# Shaping a minibinder for a Pseudomonas zinc-finger protein

The target is a putative zinc-finger protein from Pseudomonas, possibly just one domain of it. The binder is a helical miniprotein of 90 residues.

Target sequence: MLSCKELVANSSDYLDNRLSLSRGLEVRLHLTLCVNCRRFIRQMKISQAVYRKMQLEKAEDLDGLAQKLADAQRSSD

Starting binder: SKKEKVKEKLKEFKKLKKLIKKNKKKFKKDKKVSRFLDRLEKNTDVNEKVLAKLAKKPGSEKDEEAIFKFFDEKLEIYSEMLKILEDYAQ

The two are predicted to dock like this:
Amino acid sequence: MLSCKELVANSSDYLDNRLSLSRGLEVRLHLTLCVNCRRFIRQMKISQAVYRKMQLEKAEDLDGLAQKLADAQRSSD
Amino acid sequence: SKKEKVKEKLKEFKKLKKLIKKNKKKFKKDKKVSRFLDRLEKNTDVNEKVLAKLAKKPGSEKDEEAIFKFFDEKLEIYSEMLKILEDYAQ
Repeated sequence: MLSCKELVANSSDYLDNRLSLSRGLEVRLHLTLCVNCRRFIRQMKISQAVYRKMQLEKAEDLDGLAQKLADAQRSSD
Repeated sequence: SKKEKVKEKLKEFKKLKKLIKKNKKKFKKDKKVSRFLDRLEKNTDVNEKVLAKLAKKPGSEKDEEAIFKFFDEKLEIYSEMLKILEDYAQ
């Protein structure tokens, strides 16, 4: 069974869909069993979505970033 | 005290960034861990930029509370995952 250490080590590849089918299934199984690892993956997904929006938009649109982060945090509750 | 809260969070993220860099040296030959640490460092750099903007811009108290909760949760989770990772090579 995949450990929390192994999940953390494989987390970037998991998020990029670079894991083998068997390794990806092990990560997904672990996520059904471990609340902290689910919270970790969720936080990385939210951060990635926000960062992509920042990269597509200029620095001046960062004025709306606070609203986007607040909305993302509230929806995760 | 908004400016002071931002200053505290920036300090915490700077400490996290130092810990990330320490682990990048420790795990430089592990490609999977290195990819994770690179992603984490990039996320931390962006958080510093967002916090610096918050210090300068007035906002609603509701939005500020949600934003600080987001950063508090991120700091907690990232720190915990780095501690787990530090034991990985032992």

The site is mostly helical. It includes the target's V8, A9 and S12, the nonpolar F40 and M44, and a stretch from Y51 to L69, with charged residues such as D13, D16 and R39 alongside. The binder meets it mainly with its second and third helices.

All structures and outcomes here are model predictions, and experiments might show something different. Each round makes its changes to the running best.

## 1. F36->E

The binder's F36, in helix 2, rests against the target's V8 and F40. Does predicted binding drop with F36->E?

No, it climbs, and the change is kept. The glutamate contacts the target's V8, A9 and S12 and hydrogen bonds to S11 and S12. A flexible chain may fit beside these serines better than a rigid ring.

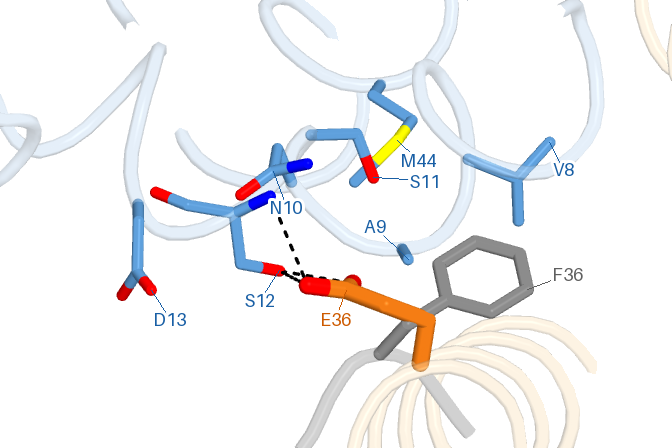
F36->E near the target's V8, S11 and S12, with the old side chain gray, the new one orange and target residues blue. The close-ups each come from a single predicted structure, whose polar contacts are dashed; the discussion ignores those that don't recur across predictions.

## 2. V46->W

The binder's V46, also in helix 2, touches the target's Y51 and M54. Is V46->W an improvement or a liability?

It improves predicted binding and joins the running best. Tryptophan has the same partners, but its broad ring probably covers more of their nonpolar surface.

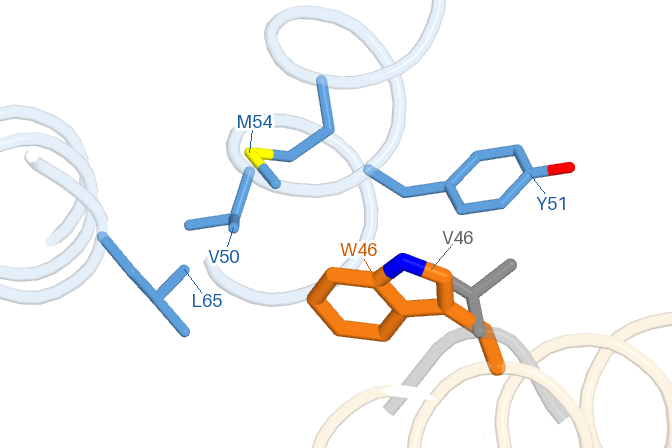
V46->W beside the target's Y51, M54 and L65.

## 3. K57->Q

The binder's loop residue K57 only grazes the target's D61, L62 and D63. Is K57->Q favourable or unfavourable?

Strongly unfavourable in the prediction, so lysine stays. The variant has no reliable bound pose. Losing a positive charge near two aspartates could matter, but such faint contacts do not explain so large an effect.

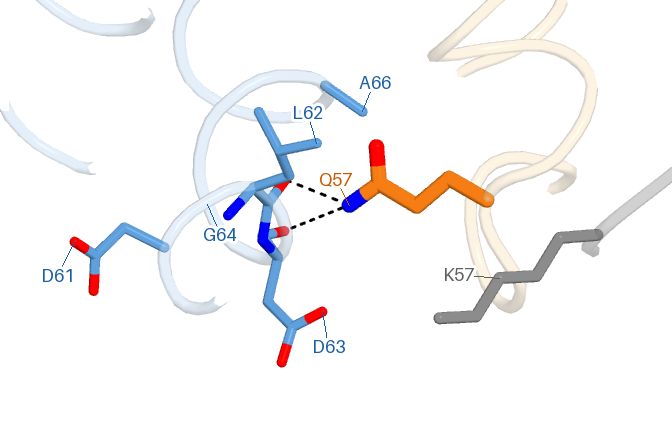
K57->Q near the target's D61, L62 and D63.

## 4. W46->A + K53->R + D63->I + E80->H

The binder's W46 covers the target's Y51 and M54, and its K53 touches L62 and forms a salt bridge with E60. In helix 3, its D63 meets the target's A66, while E80 brushes N36. Which binds more strongly, this variant or the running best?

The running best, by prediction. Alanine loses the target's M54, and arginine trades the E60 bridge for a hydrogen bond to the A59 backbone. Isoleucine keeps A66, and histidine bonds to N36. The lost ring and bridge are plausible costs, though neither is isolated.

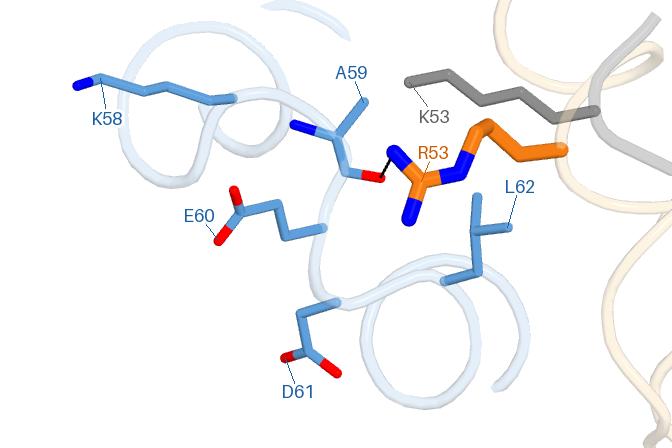
K53->R beside the target's A59, E60 and L62.

## 5. K32->A + E36->L + E76->D + I84->Y

The binder's K32 touches the target's A9 and bonds to N10, while its E36 bonds to S11 and S12. Its E76 pairs with the target's R39, and I84 contacts C4 and N36. Will these changes improve, impair or maintain binding?

They likely improve it, and all four carry forward. Leucine nestles among the target's V8, S12, F40 and M44, and tyrosine lies against C4, K5 and V8. Aspartate keeps the salt bridge, while alanine makes little contact. Added nonpolar packing may outweigh the lost hydrogen bonds, but the credit belongs to the group.

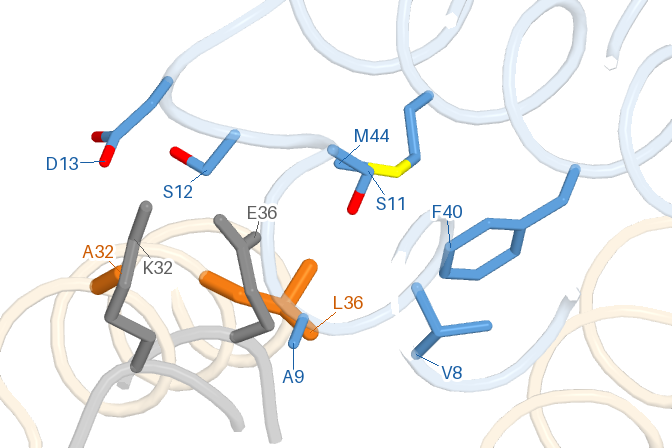
E36->L + K32->A near the target's V8, A9, S12, F40 and M44.

## 6. K53->E + A66->E + I67->M + I77->Y

The binder's K53 now bonds to the backbone of the target's E60. Its A66 grazes the target's A66, which its I67 also touches, and its I77 sits against the target's N36, R39, F40 and Q43. Does this set help, hurt or do neither?

It hurts predicted binding and is dropped. Methionine reaches the target's L65, A66 and L69, and tyrosine shifts onto F40, Q43 and M44. Both glutamates make little contact. The lost E60 bond may contribute, but the four effects cannot be separated.

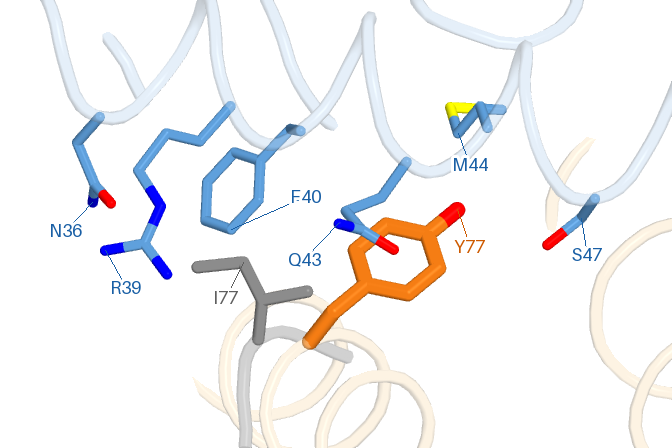
I77->Y among the target's R39, F40, Q43 and M44.

## 7. E8->K + L40->V + D63->T + A66->I

The binder's E8, in helix 1, has no lasting target contact, and its L40 lies against the target's F40 and M44. Its D63 touches the target's A66, which its own A66 only skims. Does this variant weaken predicted binding?

No, it strengthens it and becomes the running best. Threonine contacts the target's L62 and A66 and hydrogen bonds to its D63, while isoleucine meets A66 and L69. Lysine stays clear of the target, and valine just reaches M44. Better packing and one less acid near the target's D63 could explain the joint gain.

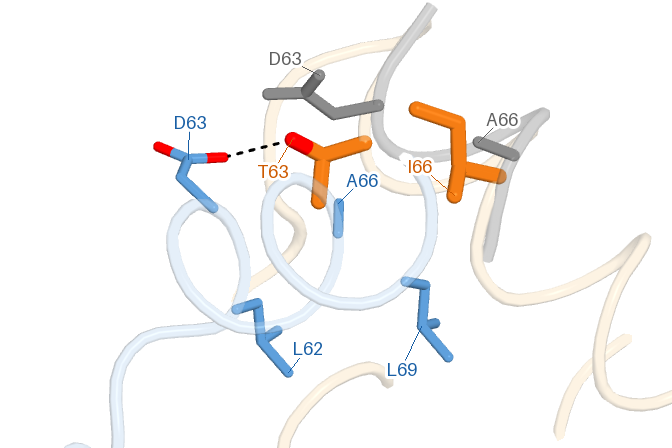
D63->T + A66->I facing the target's L62, D63, A66 and L69.

## 8. A32->N

The binder's A32 makes only light contact with the target's A9, N10 and D13. Is A32->N an asset or a liability?

A predicted liability, so alanine remains. Asparagine does hydrogen bond to the target's N10, but an exposed bond competes with water, and asparagine is a poorer helix former, which may tip the balance.

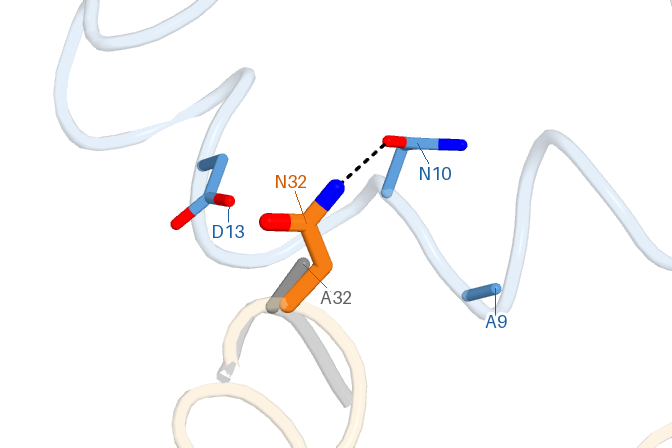
A32->N near the target's A9, N10 and D13.

## 9. E80->D

The binder's E80 hydrogen bonds to the target's N36. Is E80->D favourable or unfavourable for binding?

Neither; it looks neutral in the prediction, and the running best keeps glutamate. The shorter aspartate makes no lasting contact, suggesting that this bond contributes little.

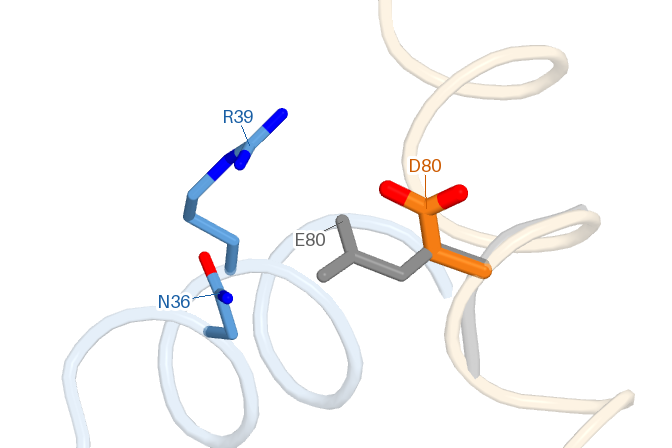
E80->D near the target's N36 and R39.

## 10. R39->W + K57->R + F70->Q + Y88->Q

The binder's R39 bonds to the target's S12, touches L15 and pairs with D16, while its K57 grazes L62. Its F70 rests on the target's Q43, I46, S47 and L69, and Y88 on K5, E6 and A9. How does this variant rank against the running best?

The running best is predicted to bind more strongly and stays. Tryptophan turns toward the target's S47, Q48 and Y51, and the new arginine pairs with D63. Q70 keeps only L69, and Q88 loses contact. Giving up the D16 bridge and two packed rings together probably outweighs the gains.

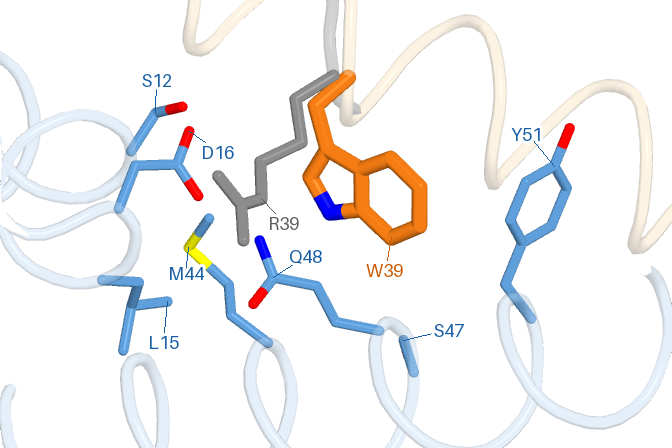
R39->W with the target's S12, D16, Q48 and Y51.

## 11. K53->E

The binder's K53 donates a hydrogen bond to the target's E60 backbone. Does K53->E alone improve, impair or maintain binding?

It likely impairs it and is not kept. Glutamate touches the target's L62 but cannot donate that bond, and its charge probably suits this acidic stretch poorly.

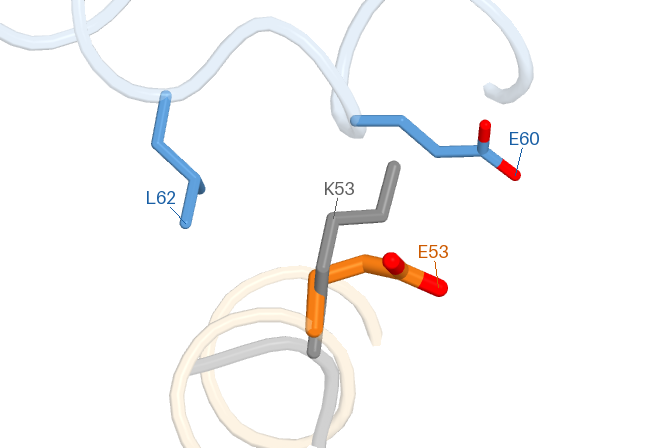
K53->E beside the target's E60 and L62.

## 12. V40->L + W46->L + K53->Y + T63->M

The binder's V40 skims the target's M44, W46 spans Y51, M54 and L65, and K53 bonds to the E60 backbone. Its T63 touches the target's L62 and A66 and bonds to D63. Do these changes help, hurt or leave binding alone?

They are predicted to hurt and are set aside. L40 packs against the target's M44 and tyrosine preserves the E60 bond, but L46 retains only Y51 and methionine loses the hydrogen bond to D63. Either loss could contribute, as could the missing lysine charge.

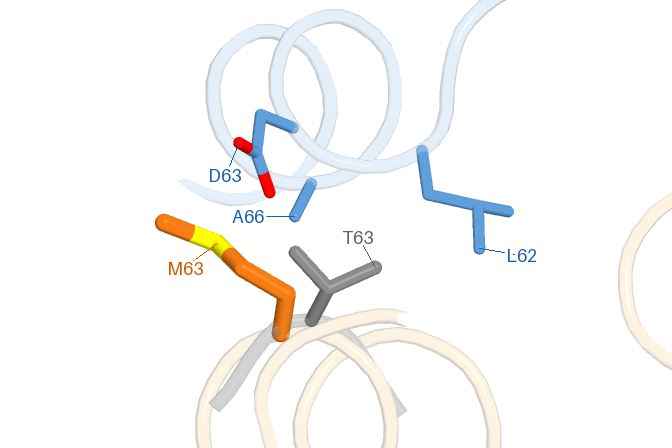
T63->M facing the target's L62, D63 and A66.

## 13. L36->H

The binder's L36 sits among the target's V8, S12 and M44. Does predicted binding fall with L36->H?

Yes, steeply, so leucine stays. Histidine bonds to the target's S11 and S12, as glutamate does in round 1, and touches F40 and M44, but loses V8. Those bonds are evidently not enough; a rigid, polar ring may fit this partly nonpolar spot badly.

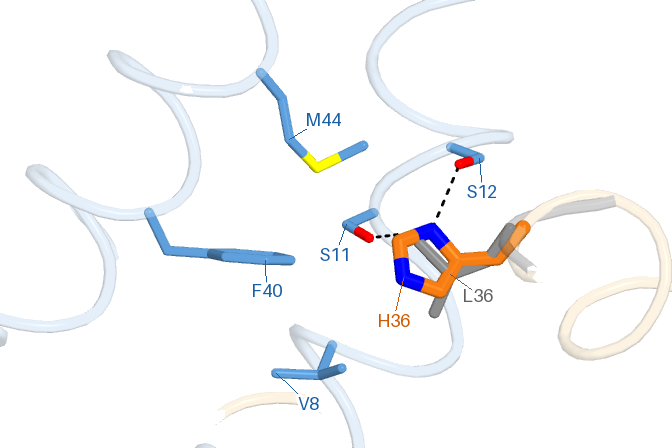
L36->H among the target's V8, S11, S12, F40 and M44.

## 14. R35->M + L36->Y + N43->S + Y84->H

The binder's R35 pairs with the target's D13 and lies against R18, while L36 meets V8, S12 and M44. Its N43 bonds to the target's S47, and Y84 touches C4 and K5. Is this combination an improvement or a liability?

A large predicted liability, and it is discarded. Tyrosine contacts the target's V8, F40 and M44, and histidine keeps C4 and K5, but the D13 bridge and this bond to S47 vanish. The result fits a dislike of rings at binder position 36 without isolating it.

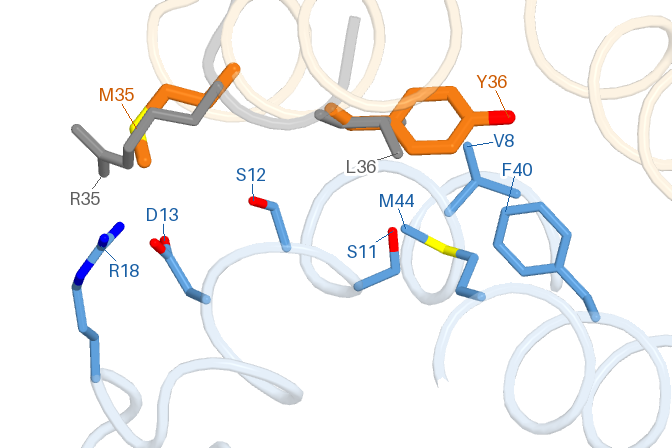
L36->Y + R35->M near the target's V8, D13, R18, F40 and M44.

## 15. I77->T

The binder's I77 is tucked against the target's N36, R39, F40 and Q43. Is I77->T favourable or unfavourable?

Unfavourable, as modelled, so isoleucine is retained. Threonine touches only the target's R39, and the binder's D76 loses its bridge to that arginine. A smaller, more polar side chain probably leaves this spot underfilled.

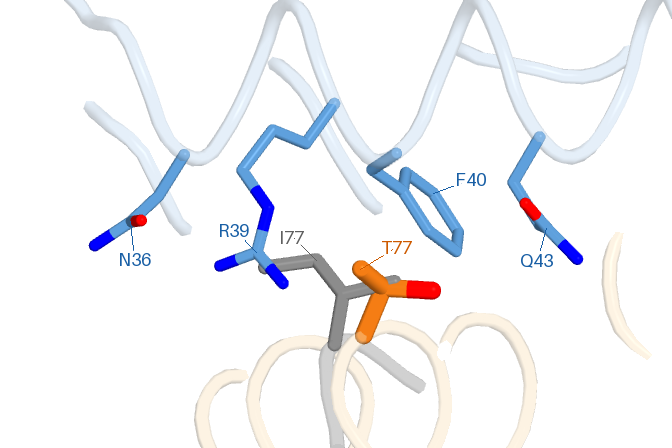
I77->T beside the target's N36, R39, F40 and Q43.

## 16. K53->N

The binder's K53 still bonds to the target's E60 backbone. Which binds more strongly, K53->N or the running best?

The running best is predicted to, and it stands. Asparagine bonds to the target's A59 backbone instead. Since even an uncharged replacement falls short, lysine's reach and charge may both count.

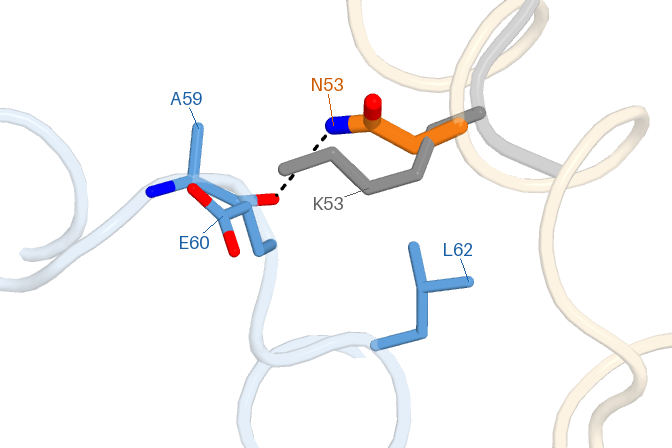
K53->N near the target's A59, E60 and L62.

## 17. W46->I

The binder's W46 lies across the target's Y51, M54 and L65. Will W46->I improve, impair or maintain binding?

It likely impairs it, so tryptophan stays. Isoleucine reaches only the target's Y51, like the alanine and leucine variants, suggesting that this patch needs breadth as well as nonpolar character.

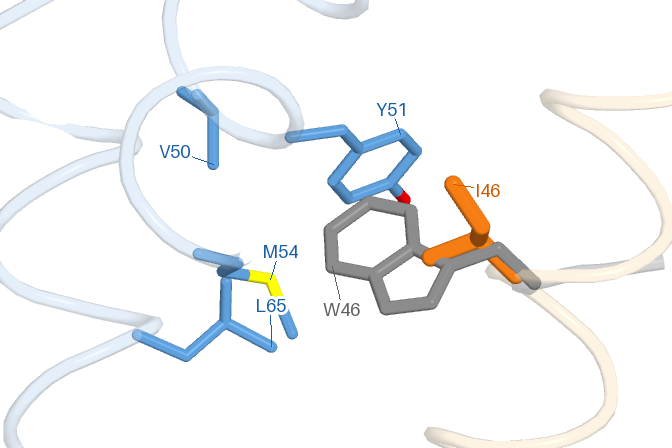
W46->I beside the target's Y51, M54 and L65.

## What does this target want from a binder?

The best design comes from round 7 and carries E8->K + K32->A + F36->L + L40->V + V46->W + D63->T + A66->I + E76->D + I84->Y. It is predicted to bind far better than the start, with a confidently modelled interface.

Final binder: SKKEKVKKKLKEFKKLKKLIKKNKKKFKKDKAVSRLLDRVEKNTDWNEKVLAKLAKKPGSEKTEEIIFKFFDEKLDIYSEMLKYLEDYAQ

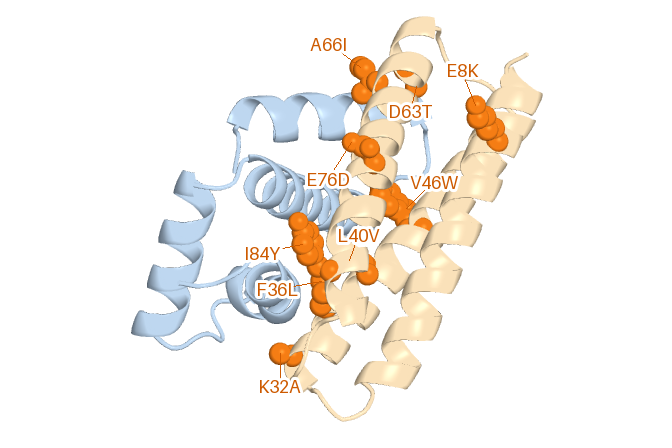
The final complex, with the target pale blue, the binder pale orange and side chains that differ from the start as orange spheres.

The predictions favor nonpolar side chains matched to each patch: leucine at binder position 36 against the target's V8 and M44, tryptophan at 46 across Y51, M54 and L65, and isoleucine at 77 against F40. They also favor lysine at binder positions 53 and 57, near the target's acidic E60 to D63 stretch.

Other choices have support only from grouped changes. The binder's R35 and R39 pair with the target's D13 and D16, its T63, I66 and F70 line the stretch from L62 to L69, and its Y84 and Y88 cover the area around K5.

The predictions argue against rings at binder position 36, especially histidine, smaller side chains at 46 or 77, glutamate or asparagine at 53, and glutamine at 57. Hydrogen bonds alone are a poor guide: adding one at binder position 32 comes with weaker predicted binding, while losing one at 80 makes little difference.